# Shaping a minibinder for a histidine triad protein

Target, a histidine triad (HIT) family protein from Gammaproteobacteria: MDSLTLAPSFRVTGISMHEPENYTCPFCRLLNDKVESNAEVIFESEHSVGFLGLHGNEGSGPTVLVASKEHYENLYDLPSEVLADTFLLAKKIAIALNQEFEVDGTTILQHNEPAGNQDVWHFHLHVKGRLKGDSLYKKTAFKLTSNEKDDIRQRLRRYQ

Starting binder, 64 residues: MLEFSDDVIERIVMIAEFEMGGDYRYFEIERIGDEIHAYFYNEDNELLYKIILLDKNEYEIKRA

Predicted structure:
């Protein structure tokens, strides 16, 4: 008895289209250990947190990550109220970047599945300050110093 | 399409934080085959370690 055979699944090149089994989510780890000084939360809403990215690129503005408090793999299964709450927080952050950091623009990125550039399986937004002539990609990334992180966080907190 | 996604960068940074205490000044990345290699340097431009992102959300860390 032949059964219907579907085309090869979404794992054509060994890349998972969904989070792996027994996935140790780095954002869940980071958020559960949010008392860690290096990942200090700047913004908090009912369903989301905003925290400063730990690295910078020369010639670019700051990046703030906005992550759902609860684990959702990506956009597809995200409840509507979490989606709205997360984007409202990202809007506040984008305005703060525009007003405090002499950025020439802001970019919000969200990734779904490997072809959509997803590599971390926990819903989050990248809110990036942009400067004219910068690049979303550079081969070199610099660690923010403690003083740089404290200054950026302090200025952003004014927009809570 | 971005050459290196910002998700990949954030995962590399979180691995360095969790596993190496964030001990670096900067890092550089390159793609080698199916792997992404991130080389972590101190202020004197000496290699400290690298992180290699592998298949199935796995990774390796190799000290210099």
């Amino acid at each position: 008895m032949d059964s219907l055979t579907l085309a090869p699944s979404f794992r054509v090149t060994g890349i998972s289209m969904h989070e792996p089994e027994n996935y140790t989510c780095p954002f869940c780890r980071l958020l559960n250990d949010k008392v860690e000084s290096n990942a200090e939360v700047i913004f908090e809403s009912e369903h989301s947190v905003g925290f400063l990215g730990l690295h910078g690129n020369e010639g670019s503005g700051p990046t703030v990550l906005v992550a759902s408090k609860e684990h959702y793999e990506n956009l597809y299964d995200l409840p509507s109220e979490v989606l709205a709450d997360t984007f409202l927080l990202a809007k506040k952050i984008a305005i703060a970047l525009n007003q405090e950091f002499e950025v020439d623009g802001t970019t919000i990125l969200q990734h779904n599945e490997p072809a959509g550039n997803q590599d971390v399986w926990h819903f989050h937004l990248h809110v990036k300050g942009r400067l004219k002539g910068d690049s979303l990609y550079k081969k070199t990334a610099f660690k923010l110093t403690s003083n740089e992180k404290d200054d950026i966080r302090q200025r952003l907190r004014r927009y809570q | 399409m971005l050459e290196f996604s910002d998700d990949v960068i954030e995962r590399i940074v979180m691995i360095a934080e969790f596993e190496m205490g964030g001990d670096y000044r900067y890092f550089e990345i390159e793609r080698i085959g199916d792997e992404i290699h991130a080389y972590f340097y101190n202020e004197d431009n000496e290699l400290l370690y690298k992180i290699i992102l592998l298949d199935k959300n796995e990774y390796e860390i190799k000290r210099a």

The binder's first helix lies across a site containing target H55, H111, H124 and H126, flanked by D119 and the greasy P26, F27 and L54. A binder strand pairs with the target backbone from K139 to K143.

All structures and binding effects here are computed, not measured. Each variant is compared with the template, the best design so far.

## 1. Position 28

Would changing E to L at strand position 28 make binding weaker or stronger?

Result: Weaker, the prediction says. Both side chains rest on target T140, while binder D6 loses its hydrogen bond to target H111. Leucine may be a poor match for threonine's polar hydroxyl.

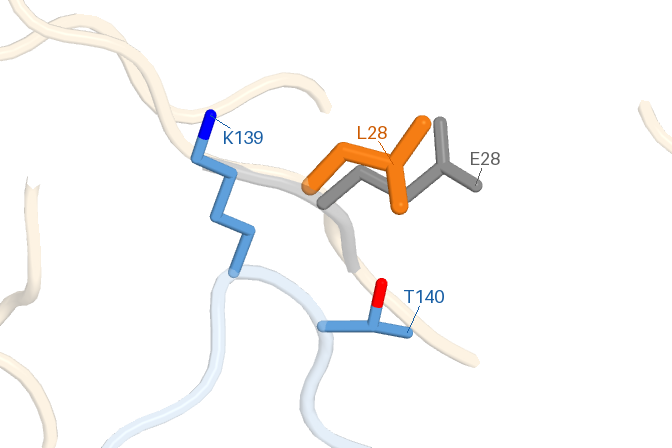
E to L at position 28 near target K139 and T140, with the old side chain gray, the new one orange and target residues blue. Each close-up shows one of several predicted models, with close polar atoms joined by dashes; some don't hold up in repeat predictions, and the text doesn't count them.

## 2. Positions 8, 9, 14 and 56

Should we expect a boost from V to L at position 8, I to K at 9 and M to Y at 14 in the helix, plus K to H at loop position 56?

Result: Yes, a large boost is predicted. Binder K9 still touches target H55 and adds hydrogen bonds to target N57 and the K138 backbone. Binder Y14 keeps methionine's contact with target P26 and F27 and extends to L30 and L54. Binder L8 stays against target D119, and binder H56 meets target P114.

New hydrogen bonds and wider hydrophobic cover plausibly help, though no single change can take the credit. This variant becomes the template.

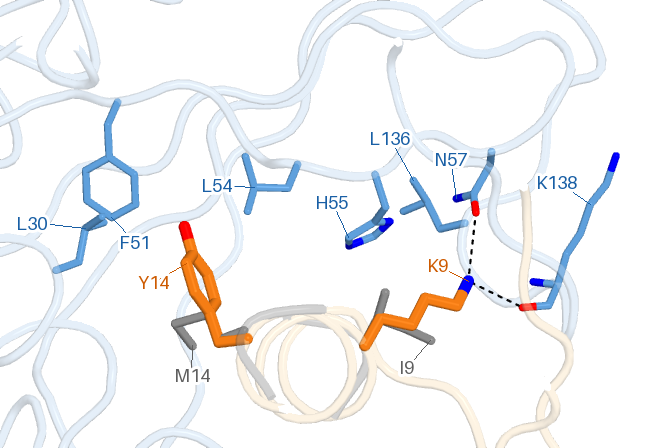
M to Y at position 14 and I to K at 9, with target L30, L54, H55, N57 and K138.

## 3. Position 4

Does F to W at loop position 4 reduce affinity?

Result: Yes, predicted affinity falls sharply. Phenylalanine lies against target K139, and tryptophan also reaches Y137 and K138. The contacts don't explain the drop: touching more is not always better.

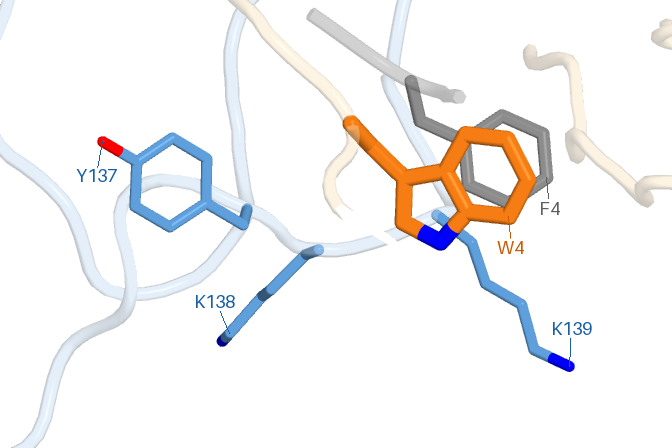
F to W at position 4, with target Y137, K138 and K139.

## 4. Positions 2, 8, 18 and 22

Would L to M at loop position 2, L to M at helix position 8, F to Q at helix position 18 and G to N at loop position 22 weaken or strengthen binding?

Result: Weaken it, by prediction. Binder Q18 only grazes target R29, where phenylalanine covered P26 and R29. Binder M8 loosens from target D119, and binder Y14 leaves target F27 and L54. Positions 2 and 22 keep their roles. Reduced hydrophobic cover may be the cost.

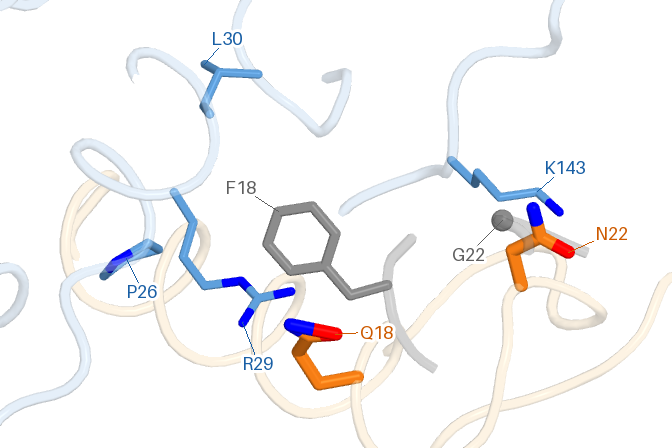
F to Q at position 18 and G to N at 22, with target P26, R29, L30 and K143.

## 5. Positions 4 and 10

Should we expect a boost from F to Y at loop position 4 with E to M at helix position 10?

Result: No, a decline is predicted. Binder Y4 adds contact with target K138. Methionine spreads over target F27, L65, V120, H124 and H126 but cannot keep glutamate's hydrogen bond to H55. This histidine-lined spot may prefer a polar partner, though either change could be responsible.

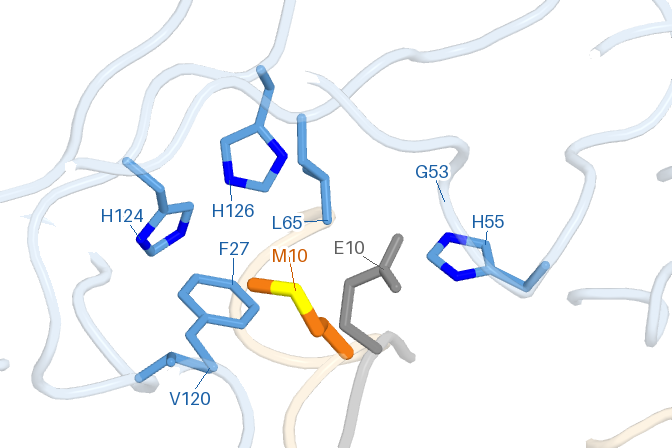
E to M at position 10, with target F27, H55, L65, V120, H124 and H126.

## 6. Positions 11 and 29

Do R to I at helix position 11 and I to F at strand position 29 reduce affinity?

Result: Yes, predicted affinity drops steeply, and the binder cannot be placed reliably. Isoleucine cannot form arginine's salt bridge with target D119, and a bulkier residue 29 might disturb backbone pairing with target K139. Either could matter.

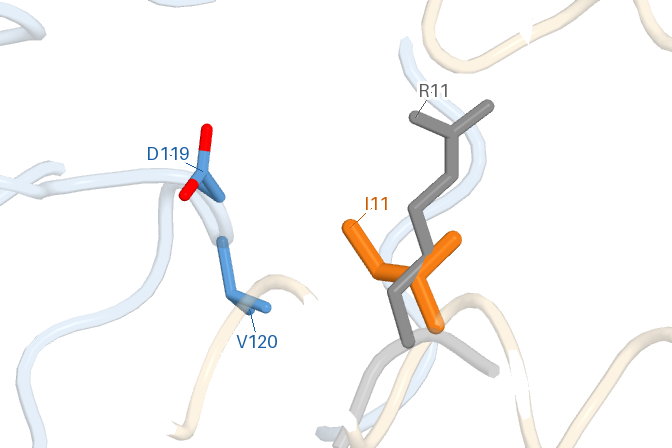
R to I at position 11, with target D119 and V120.

## 7. Positions 5, 7, 10 and 27

Would S to N at loop position 5, D to K at 7 and E to M at 10 in the helix, and F to Y at strand position 27 make binding weaker or stronger?

Result: Far weaker in the model, with no trustworthy binding arrangement. In the template, binder S5 touches target N117 and binder F27 touches target A141. Binder D7 accepts hydrogen bonds from target H124, H126 and the backbone of D119 and V120, while binder E10 bonds to target H55. Removing both acids is a plausible cause, since neither replacement can fill those roles.

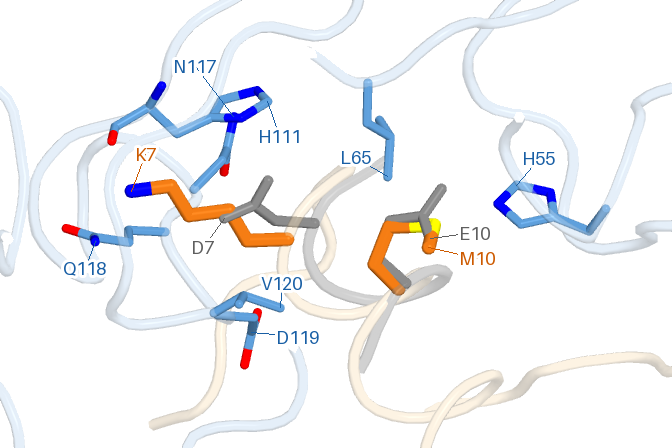
D to K at position 7 and E to M at 10, laid onto the earlier design's pose, with target H55, L65, H111, D119 and V120.

## 8. Positions 1 and 57

Should we expect a boost from M to S at position 1 and N to Y at 57, both in loops?

Result: No, expect about the same binding. Position 1 makes no lasting contact either way. Asparagine touches target P20, while tyrosine also reaches E19 and W121 and hydrogen-bonds to S16 and the H18 backbone. These peripheral contacts bring no evident benefit, and the template stays.

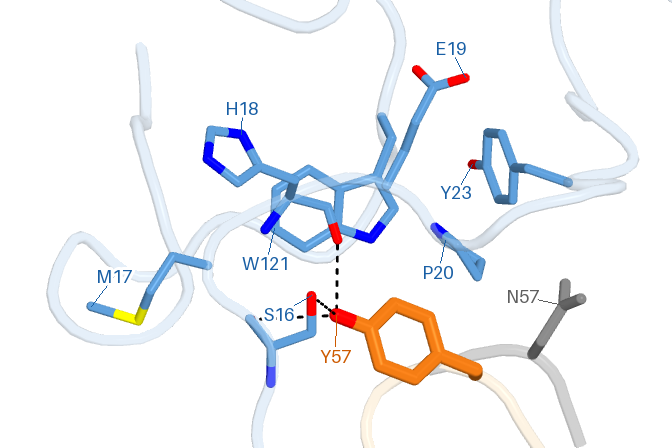
N to Y at position 57, with target S16, H18, E19, P20 and W121.

## 9. Position 4

Does F to L at loop position 4 reduce affinity?

Result: Yes, modelled affinity decreases. Leucine keeps contact with target K139 and adds K138. With tryptophan and tyrosine variants also behind, phenylalanine's particular shape may suit this spot, although the contacts don't show why.

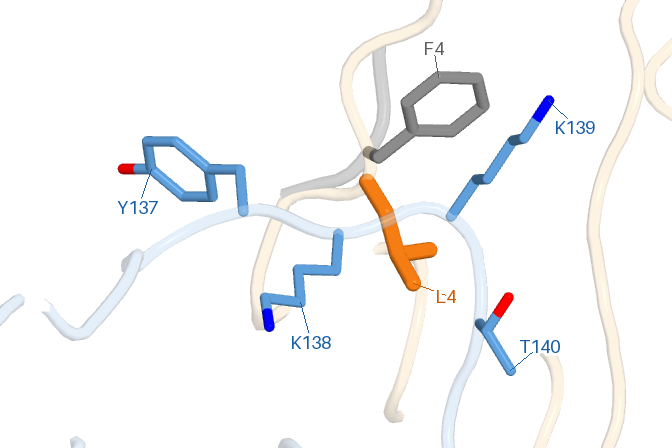
F to L at position 4, with target Y137, K138, K139 and T140.

## 10. Position 7

Would D to S at helix position 7 weaken or strengthen binding?

Result: Weaken it, the model suggests. Serine hydrogen-bonds to target D119 and the N117 backbone, but gives up aspartate's bonds to H124, H126 and the backbone of D119 and V120. A small hydroxyl apparently cannot replace a carboxylate that gathers surrounding donors.

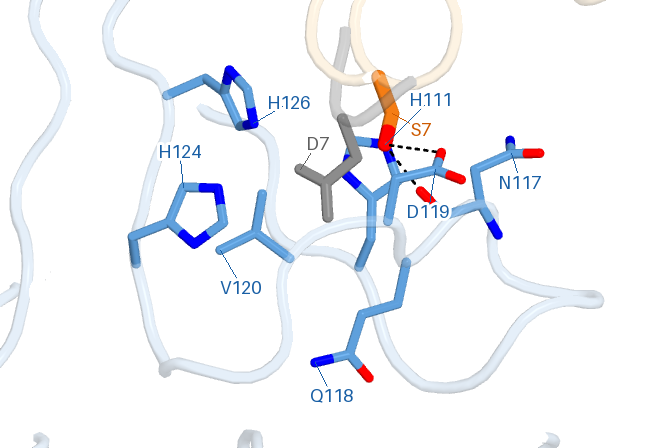
D to S at position 7, with target N117, D119, V120, H124 and H126.

## 11. Position 26

Should we expect Y to R at strand position 26 to boost binding?

Result: No, expect a decline. Both residues lie on target F142, but an aromatic ring probably suits that surface better than a flexible, charged chain. Binder E28 also trades a hydrogen bond with target T140 for a salt bridge with K139.

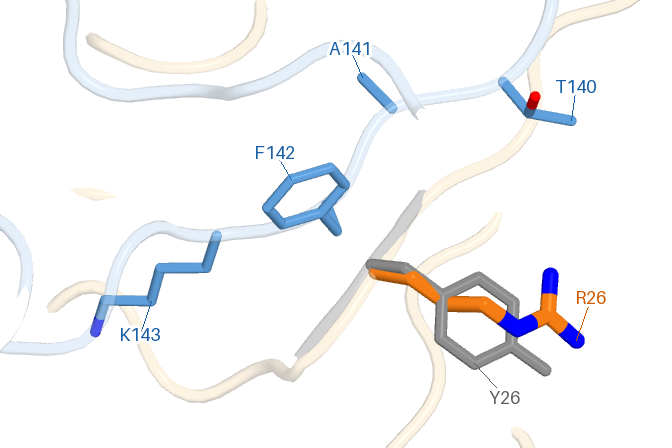
Y to R at position 26, with target T140, A141, F142 and K143.

## 12. Positions 9 and 14

Do K to I at position 9 and Y to E at 14, both in the helix, reduce affinity?

Result: Yes, computed affinity falls greatly, and the binder's placement becomes uncertain. Isoleucine cannot make lysine's hydrogen bonds to target N57 and K138, but the starting design bound in the model with I9. That casts suspicion on E14, which would bring charge to the greasy target P26, F27 and L54.

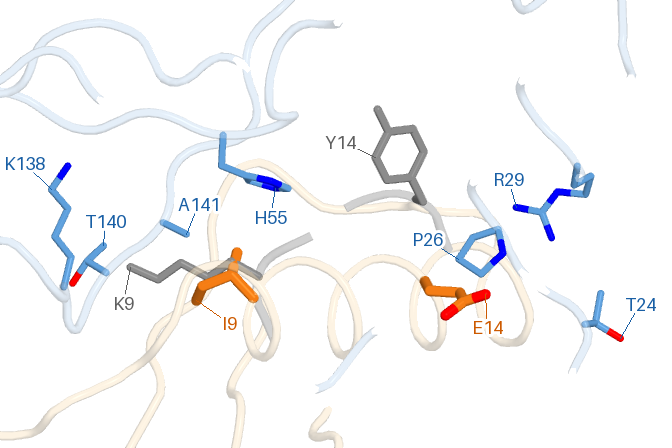
K to I at position 9 and Y to E at 14, with target P26, R29, H55 and K138.

## 13. Position 27

Would F to V at strand position 27 make binding weaker or stronger?

Result: Weaker, by prediction. Backbone pairing and contact with target A141 survive, but binder V13 leaves target H55 and binder E28 loses its bond to target T140. The larger ring may help seat both helix and strand.

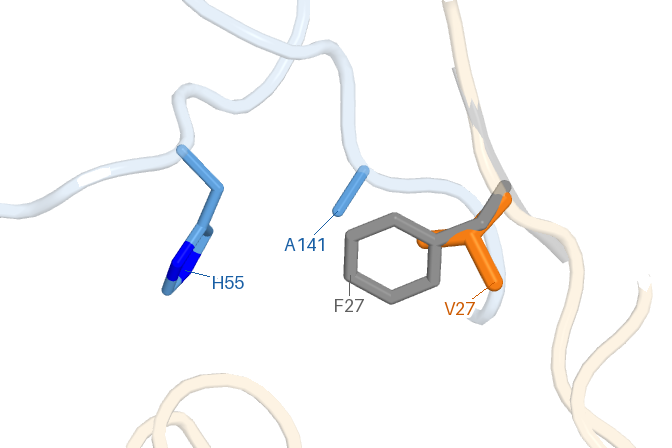
F to V at position 27, with target H55 and A141.

## 14. Positions 6 and 10

Should we expect a boost from D to E at position 6 and E to Q at 10, both in the helix?

Result: No, a steep decline is predicted. Binder E6 keeps the salt bridge with target K128 and adds contact with L109. Binder Q10 stays on target L65 but loses the hydrogen bond to H55, and binder Y14 and E17 leave target L54. Extra length at 6 or lost charge at 10 may unsettle the helix.

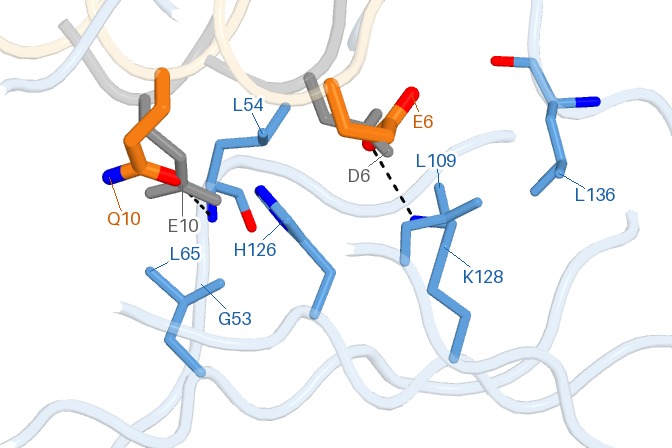
D to E at position 6 and E to Q at 10, with target L54, L65, L109, H126 and K128.

## 15. Position 13

Does V to S at helix position 13 reduce affinity?

Result: No, predicted affinity increases. Serine keeps valine's contact with target L54 and releases H55, while binder E10 gains contact with target G53 and a hydrogen bond to the L54 backbone. The smaller side chain may give its neighbor room. This variant becomes the template.

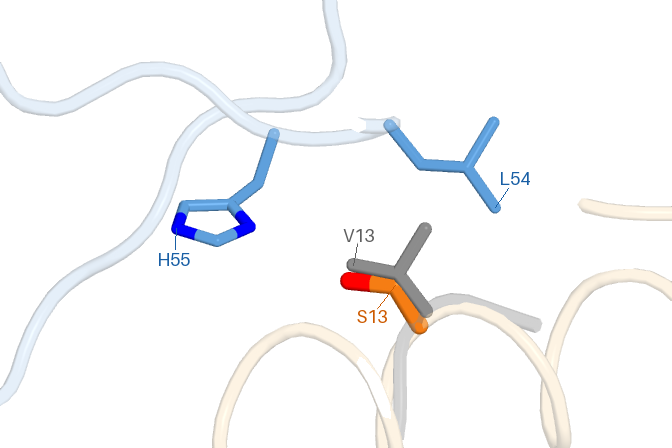
V to S at position 13, with target L54 and H55.

## 16. Positions 5 and 10

Would S to T at loop position 5 with E to D at helix position 10 weaken or strengthen binding?

Result: Strengthen it, the model predicts. Threonine keeps contact with target N117 and adds Y137. Aspartate leaves target G53 and L54, keeps the hydrogen bond to H55 and gains one to H126, which binder D7 gives up. A shorter acid may fit well between the histidines, though threonine could also contribute. Both changes enter the template.

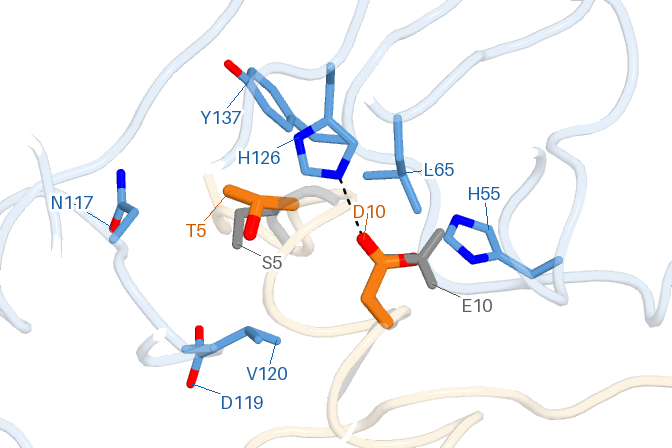
E to D at position 10 and S to T at 5, with target H55, L65, N117, H126 and Y137.

## 17. Position 28

Should we expect E to G at strand position 28 to boost binding?

Result: No, a decline is predicted. Glutamate rests on target T140 and hydrogen-bonds to it, whereas glycine hardly reaches it. Glycine's flexibility may also loosen the strand.

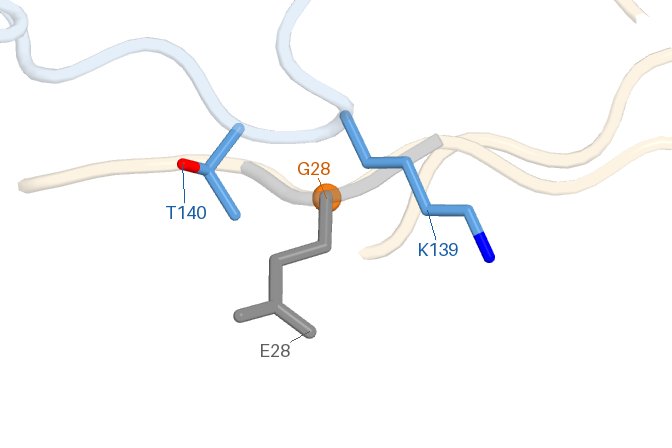
E to G at position 28, with target K139 and T140.

## 18. Position 28

Does E to S at strand position 28 reduce affinity?

Result: Yes, modelled affinity decreases. Serine only brushes target K139 and T140, and the hydrogen bond goes. Alongside leucine and glycine, this suggests the position needs both reach and polarity.

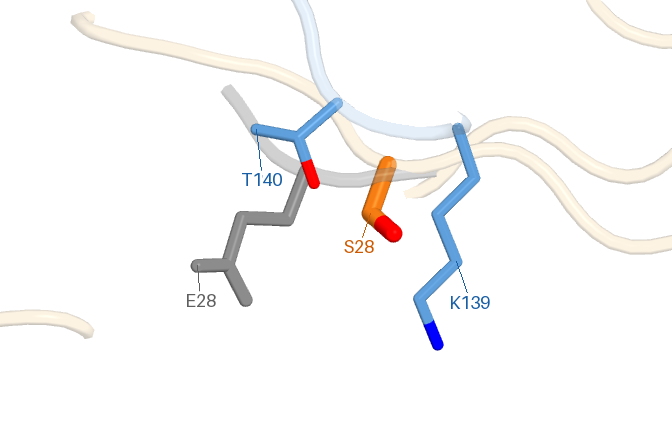
E to S at position 28, with target K139 and T140.

## 19. Positions 4 and 17

Would F to A at loop position 4 and E to P at helix position 17 make binding weaker or stronger?

Result: Much weaker, by prediction. Alanine scarcely meets target K138 and K139, where phenylalanine lay, and proline loses glutamate's contact with target L54. Binder D6 also loses hydrogen bonds to target H55 and N57. Proline may distort the helix, but the two effects cannot be separated.

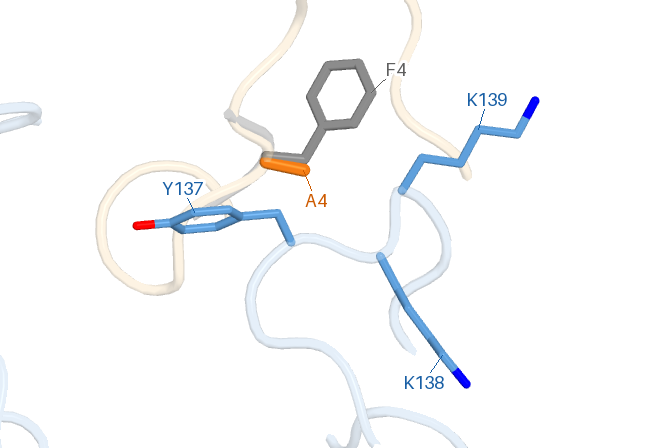
F to A at position 4, with target Y137, K138 and K139.

## What this target wants

The best design is variant 16, which also carries the changes from variants 2 and 15. It is predicted to bind far better than the start, with a confidently modelled interface.

Final binder: MLEFTDDLKDRISYIAEFEMGGDYRYFEIERIGDEIHAYFYNEDNELLYKIILLDHNEYEIKRA

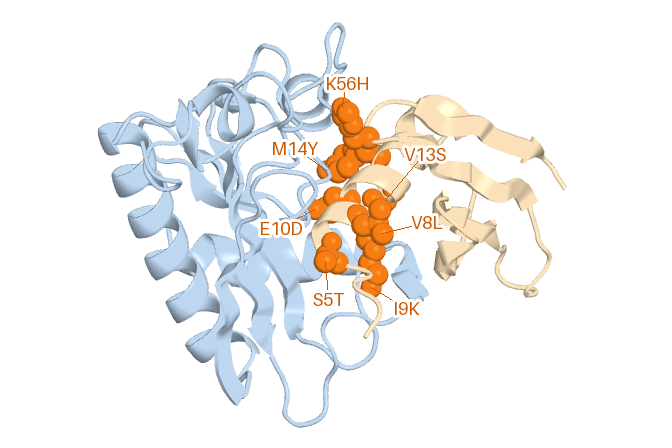
The whole final complex, target pale blue and binder pale orange, with side chains that differ from the start as orange spheres.

The predictions favor a helix that begins polar and ends greasy. Short acids at binder positions 6, 7 and 10 meet the target's histidines, with D6 also pairing with target K128. Binder K9 hydrogen-bonds to target N57 and the K138 backbone, and binder R11 pairs with target D119. A small serine suits position 13, while rings at 14 and 18 cover the patch around target P26.

Along the paired strand, they favor aromatic residues at binder positions 26 and 27, facing target F142 and A141, and glutamate at 28, facing target T140. In the opening loop, phenylalanine at 4 fares best.

They disfavor removing the acids at 7 and 10, shortening residues 27 or 28 and, judging from combined changes, losing R11 or placing charge at 14 or proline at 17. Extra contacts alone bring no reliable predicted gain.